# Side-chain swaps in a nanobody against an ArnR1-like protein

The target was an archaeal ArnR1-like winged helix-turn-helix domain-containing protein.

Target sequence: MSLEFLTRSDVREILFELMWGDRFVRDLKTKTSSDDEFIEIKKRLLEDELVYDLRGDNNSPYLSLTDKGVAIVNRLYEVERILEGEDIDAD

Starting nanobody, numbered sequentially rather than by an antibody scheme: EVQLVESGGGLVQPGGSLRLSCAASGFTFSNYFMGWFRQAPGQEREFVALIAPVPGMADYSDSARGRFTISRDNAKNTVYLQMNSLKPEDTGVYFCAARHRHSFPSEENFQYWGQGTQVTVSS

Modelled complex:
Amino acid sequence: MSLEFLTRSDVREILFELMWGDRFVRDLKTKTSSDDEFIEIKKRLLEDELVYDLRGDNNSPYLSLTDKGVAIVNRLYEVERILEGEDIDAD
Amino acid sequence: EVQLVESGGGLVQPGGSLRLSCAASGFTFSNYFMGWFRQAPGQEREFVALIAPVPGMADYSDSARGRFTISRDNAKNTVYLQMNSLKPEDTGVYFCAARHRHSFPSEENFQYWGQGTQVTVSS
Repeated sequence: MSLEFLTRSDVREILFELMWGDRFVRDLKTKTSSDDEFIEIKKRLLEDELVYDLRGDNNSPYLSLTDKGVAIVNRLYEVERILEGEDIDAD
Repeated sequence: EVQLVESGGGLVQPGGSLRLSCAASGFTFSNYFMGWFRQAPGQEREFVALIAPVPGMADYSDSARGRFTISRDNAKNTVYLQMNSLKPEDTGVYFCAARHRHSFPSEENFQYWGQGTQVTVSS
């Protein structure tokens, strides 16, 4: 997975939604410009093992972060905080 | 055995401050979202604040935003709620609660609940 993919605003919005817990696919699709774009993003997230693709009640698809996904999202969130001017010590 | 033990409640005048603490044990604290909820007599329990398992990400109810700050110390298995500019409408029992990171974000998925600590804001 390229770092360029992780810098896309739609990818970040999907990942940051997942930081709050599992999400139905129908709720994540609203973060992208089209269903086709969401399908491509989900495919790449699955290929790199950032999410589980699971089924809830009524066979409704939902995504859940893997441990790798959590680790990446946390670093991405921290980078965004730094870029927004959060006061931190550089190590 | 899972335990969530709140402390720091009390009586305070309007405009005052309190700091609530919740000591957690019996589960892997770093795998759980930690939240504060409150309930006034005759009212439904309502969301106050939520903090992600990883530091820096918190969410607040409209009534808490700007006045309350949630924080956590994973080394001490403790979550805190700093409450400033308290108002009479903040009066109620404040509950600490825990929700696993692999759950849907809703109140019904908070698995563990404390006994609560009373906060009374009165002149």

All structures were modeled, and every effect on binding is a computed estimate that has not been tested by experiment.

## Trial 1: Phe33→Glu

The swap Phe33→Glu, in CDR1, gave a far poorer predicted binder than the starting design, which remained the reference. Phe33 had rested against the target's Met19 and Trp20, whereas the glutamate variant could not be placed reliably on the target. A likely reason was the cost of stripping water from a carboxylate beside nonpolar side chains that offered no compensating charge.

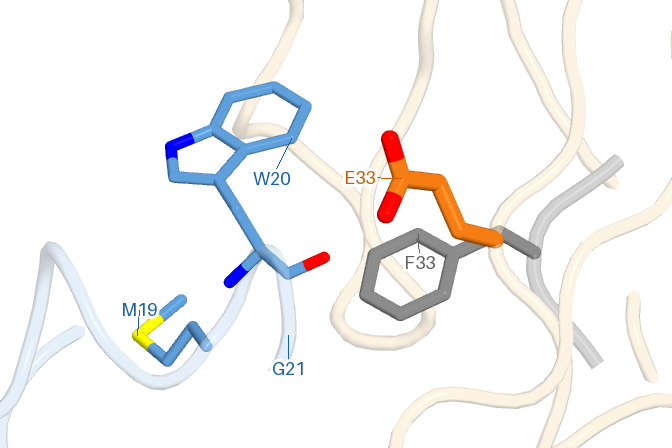
Phe33→Glu, with the old side chain in gray, the new one in orange, and target residues Met19, Trp20 and Gly21 in blue. Each close-up shows one of several predicted models, with close polar atoms joined by dashes; the text follows the consensus of the predictions, so the two can differ.

## Trial 2: Phe104→Trp

In CDR3, Phe104→Trp was predicted to diminish binding and was not kept. The phenyl ring had lain against Asp22, Arg23, Phe24 and Tyr62 of the target. With tryptophan, the binding geometry became uncertain. The swap preserved aromatic character, so the larger size or different shape of the indole may have suited this site less well.

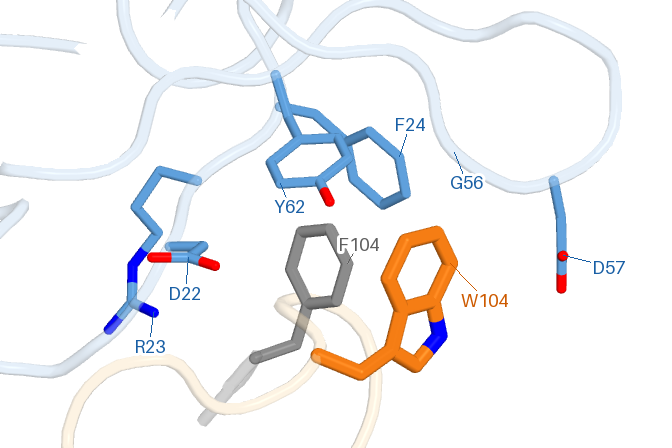
Phe104→Trp among target residues including Asp22, Arg23, Phe24 and Tyr62.

## Trial 3: Gly56→Phe

Gly56→Phe, in CDR2, came out about level in the prediction, and the reference stood. The glycine backbone had formed a hydrogen bond to the target's Tyr77. Phenylalanine made no lasting contact of its own, but the neighboring binder residue Pro55 now met the target's Asn74 and Tyr77. That new packing may have offset the lost bond.

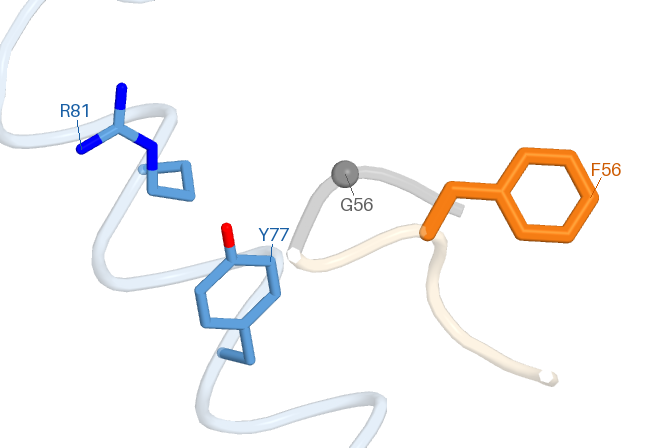
Gly56→Phe with target residues Tyr77 and Arg81.

## Trial 4: Ser103→Ala

With Ser103→Ala in CDR3, the nanobody came out behind in the prediction, so serine stayed. Both residues made the same backbone-to-backbone hydrogen bond with the target's Asp22, and the contacts therefore did not explain the difference.

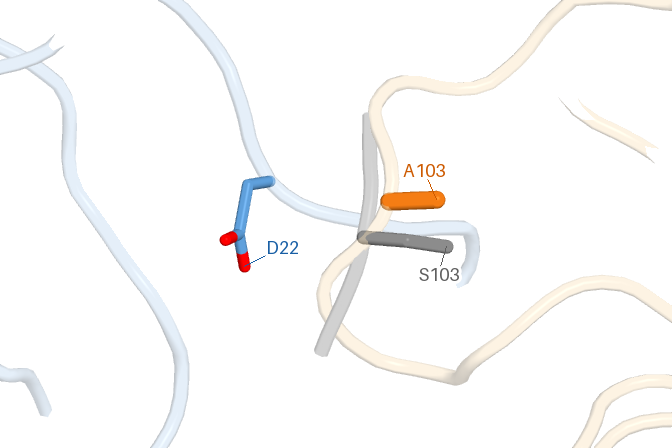
Ser103→Ala beside target residue Asp22.

## Trial 5: Ser103→Gly

Ser103→Gly left predicted binding essentially unchanged and did not replace the reference. The main-chain hydrogen bond with the target's Asp22 again persisted. Since the whole side chain could be removed without evident cost, the serine hydroxyl seemed dispensable. Alanine's disadvantage perhaps came from presenting a nonpolar group where a polar one, or none, was easier to accommodate.

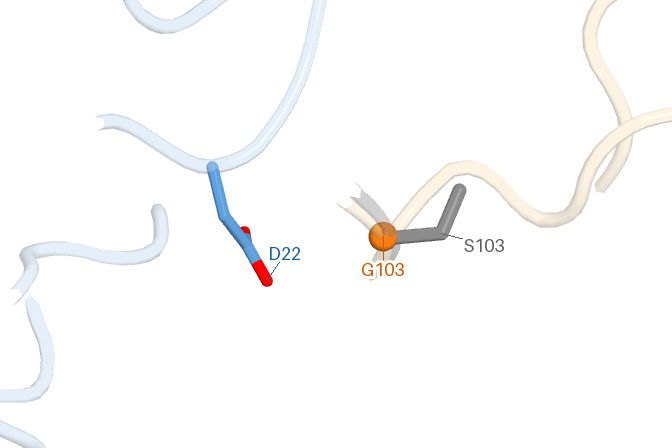
Ser103→Gly beside target residue Asp22.

## Trial 6: Pro105→Leu

The CDR3 swap Pro105→Leu was predicted to diminish binding sharply and was set aside. Proline had sat against the target's Gly21, and the leucine variant yielded no dependable model of the complex. Proline's ring restricts the backbone while presenting a compact nonpolar surface. Leucine may have loosened the loop, crowded its close approach to the target, or both.

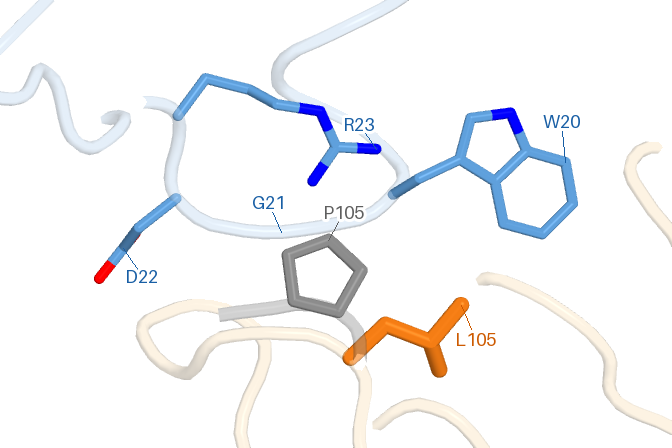
Pro105→Leu with target residues Trp20, Gly21, Asp22 and Arg23.

## Trial 7: Ser103→Val

Ser103→Val produced a much poorer predicted binder, and the reference was retained. Where serine had bonded through its backbone to the target's Asp22, valine left the whole bound arrangement in doubt. Taken together, the variants at this position suggested a penalty that grew with nonpolar bulk. Valine also branches next to the main chain, which may have disfavored the loop shape needed for that bond.

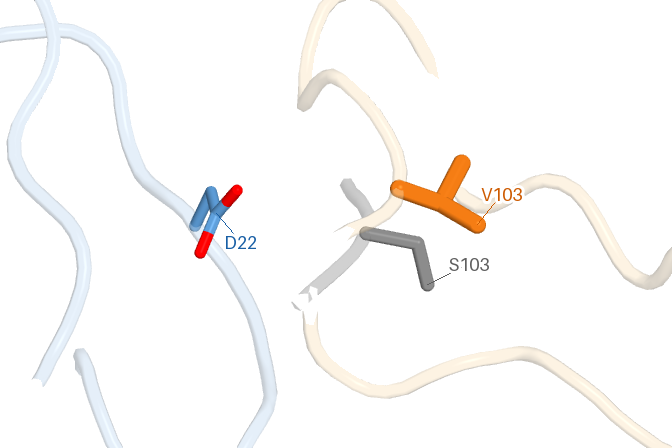
Ser103→Val beside target residue Asp22.

## Trial 8: Leu50→Met

In CDR2, Leu50→Met made no appreciable difference to predicted binding, and leucine was kept. Both side chains lay against the target's Trp20. They are similar in size and both nonpolar, so this contact appeared to accept either a branched or an unbranched shape.

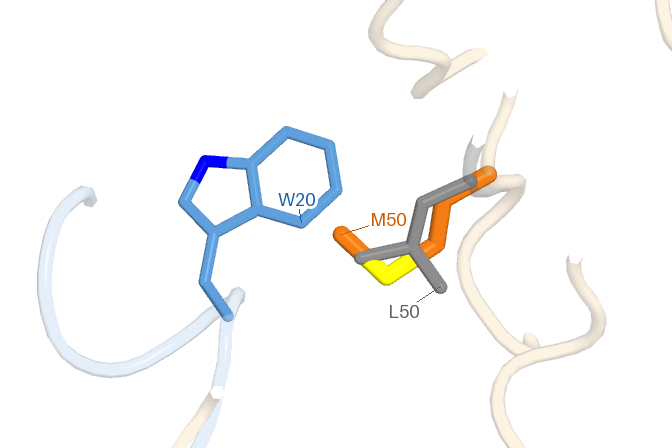
Leu50→Met next to target residue Trp20.

## Trial 9: Ser106→Gly

Ser106→Gly, in CDR3, was predicted to boost binding, and the variant became the reference. Neither residue touched the target consistently, so direct contacts offered no explanation. Glycine can adopt backbone angles that are costly for other residues, and it may have eased the loop just beyond the binder's Phe104 and Pro105.

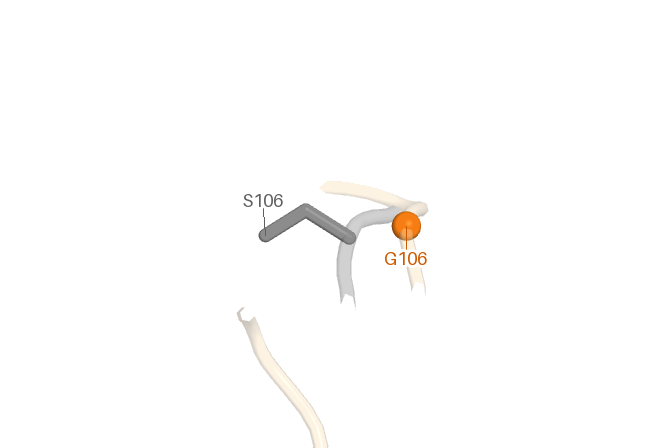
Ser106→Gly, with no target residue near enough to be drawn.

## Trial 10: Arg101→Tyr

The CDR3 swap Arg101→Tyr came out behind the new reference in the prediction and was dropped. Arginine had formed a salt bridge with the target's Asp67. Tyrosine instead made a hydrogen bond to Asp67 and leaned on the target's Val70. Elsewhere, binder Val54 gained contact with target Met19, and binder Pro55 made a backbone hydrogen bond to target Arg81. These additions apparently did not repay the loss of the charge pair.

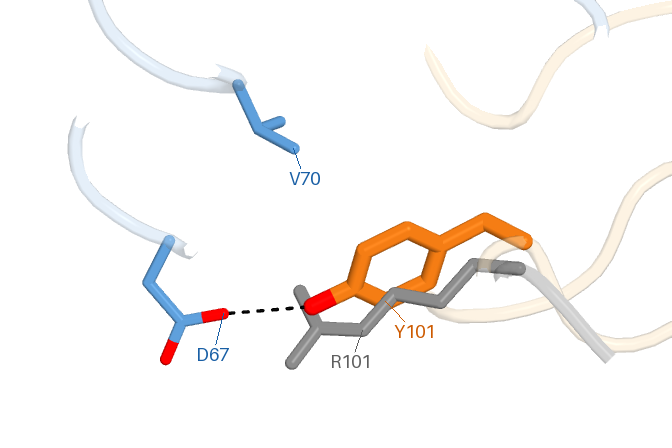
Arg101→Tyr with target residues Asp67 and Val70.

## Trial 11: Phe33→Leu

Phe33→Leu, in CDR1, gave a better predicted binder and joined Gly106 in the reference. Phenylalanine had touched the target's Met19 and Trp20, while leucine reached only Trp20. CDR2, however, became more involved: its Ala52 now met Trp20, and its Pro53 and Val54 met Met19.

The smaller side chain plausibly let CDR2 settle closer to this patch, while preserving the nonpolar character that glutamate had lacked. A swap could thus reduce a residue's own contacts and still improve the modeled interface.

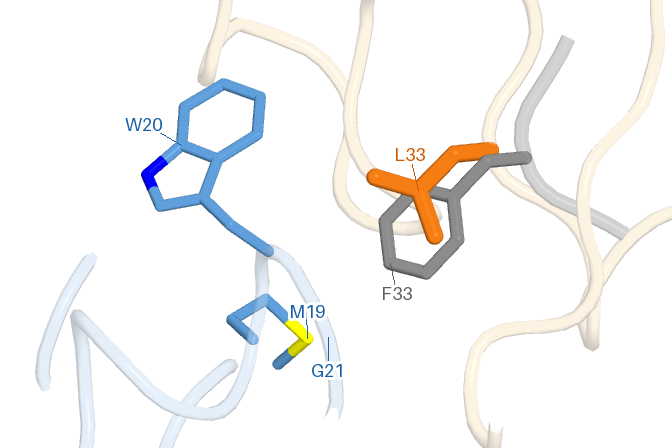
Phe33→Leu with target residues Met19, Trp20 and Gly21.

## Trial 12: Phe104→Val

With Phe104→Val, the nanobody was a poorer predicted binder, and phenylalanine stayed. The ring had covered the target's Asp22, Arg23, Phe24 and Tyr62, but valine only grazed Tyr62 and the target's own Gly56. Its neighbors in CDR3 shifted too. Ser103 still hydrogen-bonded to target Asp22, though no longer backbone to backbone, and Pro105 moved its contact from target Gly21 to Asp22. Valine seemed too small to fill a site for which tryptophan had perhaps been too large.

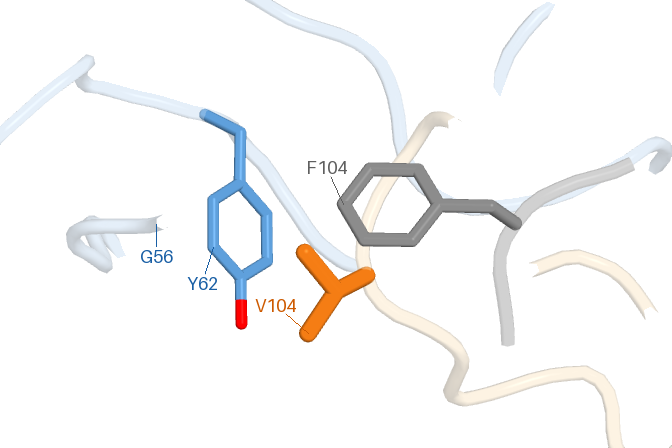
Phe104→Val, with the old binder overlaid on the new pose, beside target residues Gly56 and Tyr62.

## Trial 13: Val54→Ile

Val54→Ile, in CDR2, came out ahead in the prediction and was carried forward with Leu33 and Gly106. In the reference, valine had contacted the target's Met19, Asn74 and Tyr77. Isoleucine kept these partners and also reached the target's Val73. Its extra carbon probably filled a little space against the helix while retaining valine's branching near the backbone.

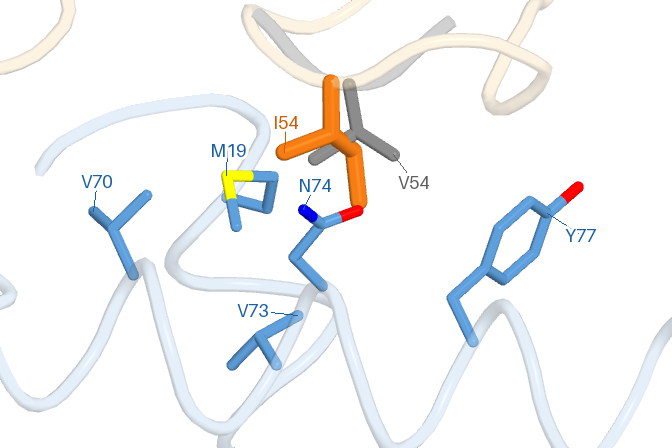
Val54→Ile among target residues Met19, Val70, Val73, Asn74 and Tyr77.

## Trial 14: Gly56→Ser

Gly56→Ser was predicted to diminish binding greatly, and the reference held. The backbone hydrogen bond to the target's Tyr77 gave way to a glancing contact. Binder Pro55 gained packing against target Met19, Asn74 and Tyr77, but binder Pro53 lost Met19, and binder Ile54 lost both Met19 and Val73.

Phenylalanine at position 56 had given up the same bond without an evident penalty, so the disturbed packing was the likelier cause. That earlier trial had used a different reference, and the more closely fitted CDR2 may since have become less tolerant of change.

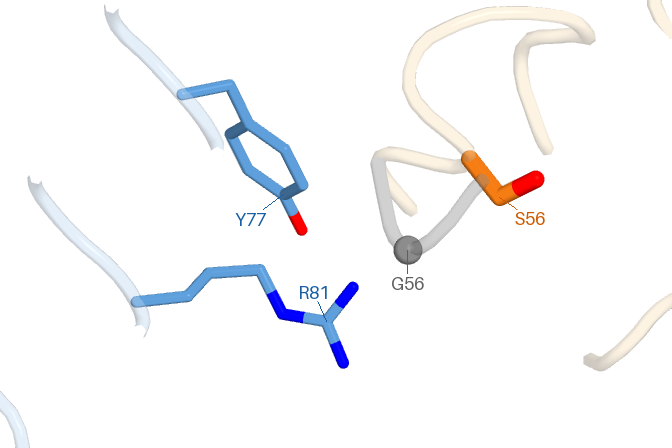
Gly56→Ser with target residues Tyr77 and Arg81.

## Trial 15: Arg101→Asn

Arg101→Asn fell far behind in the prediction and was not adopted. In this reference, arginine combined its salt bridge to the target's Asp67 with a hydrogen bond to the backbone of target Leu65 and packing against target Val70. Asparagine merely brushed the target's Gly21 and Asp22. Alongside the milder loss with tyrosine, which was neutral but could still reach Asp67, this suggested that both length and charge mattered.

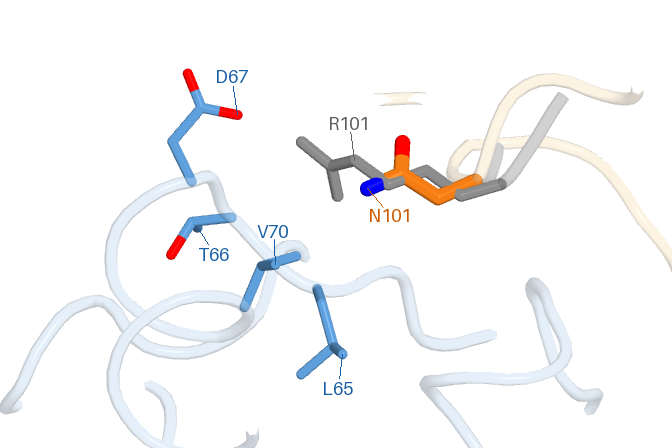
Arg101→Asn with target residues Leu65, Thr66, Asp67 and Val70.

## Trial 16: Asp59→Gly

The CDR2 swap Asp59→Gly made the nanobody a far poorer predicted binder, leaving the reference unchanged. Aspartate had rested against the target's Trp20, which glycine scarcely reached, and binder Ile54 also lost contact with target Val73. Despite its charge, Asp59 seemed to serve as part of the wall around the indole. Removing it may have opened that wall and made the backbone more flexible.

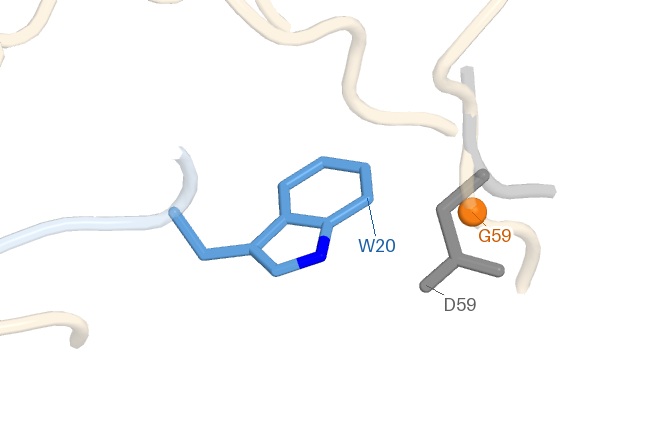
Asp59→Gly next to target residue Trp20.

## The final design: Phe33→Leu/Val54→Ile/Ser106→Gly

The best design overall carried Phe33→Leu/Val54→Ile/Ser106→Gly. It was a far better predicted binder than the starting nanobody, and its interface was modeled with confidence.

Final sequence: EVQLVESGGGLVQPGGSLRLSCAASGFTFSNYLMGWFRQAPGQEREFVALIAPIPGMADYSDSARGRFTISRDNAKNTVYLQMNSLKPEDTGVYFCAARHRHSFPGEENFQYWGQGTQVTVSS

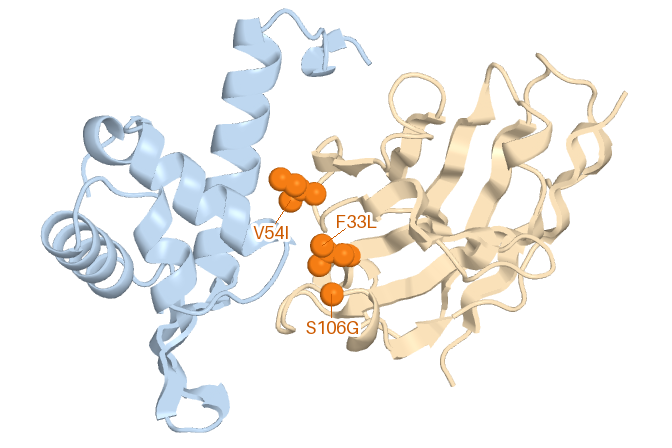
The whole final complex, with the target in pale blue, the binder in pale orange, and the side chains that differ from the start as orange spheres.

## What the predictions favored

The predictions favored a close, largely nonpolar fit around the target's Met19 and Trp20. The binder's Leu33, Leu50, Ala52, Met57 and Asp59 surrounded Trp20, while Arg99 hydrogen-bonded to its backbone. Binder Pro53, Ile54 and Met57 covered Met19. Leucine was preferred to phenylalanine at position 33, leucine and methionine served about equally at 50, and isoleucine was preferred to valine at 54, where it reached the target's Val73.

In CDR3, the favored residues were a long, positively charged arginine at 101 facing the target's Asp67, serine or glycine at 103 for backbone pairing with target Asp22, phenylalanine at 104 against target Phe24 and Tyr62, and proline at 105. Glycine was preferred to serine at 106 despite making no steady contact.

The predictions argued against a negative charge at binder position 33, removal of the side chain at 59, the neutral replacements tried at 101, nonpolar side chains at 103, a larger or smaller residue at 104, and leucine at 105. Once CDR2 was closely packed, glycine was also strongly favored over serine at binder position 56.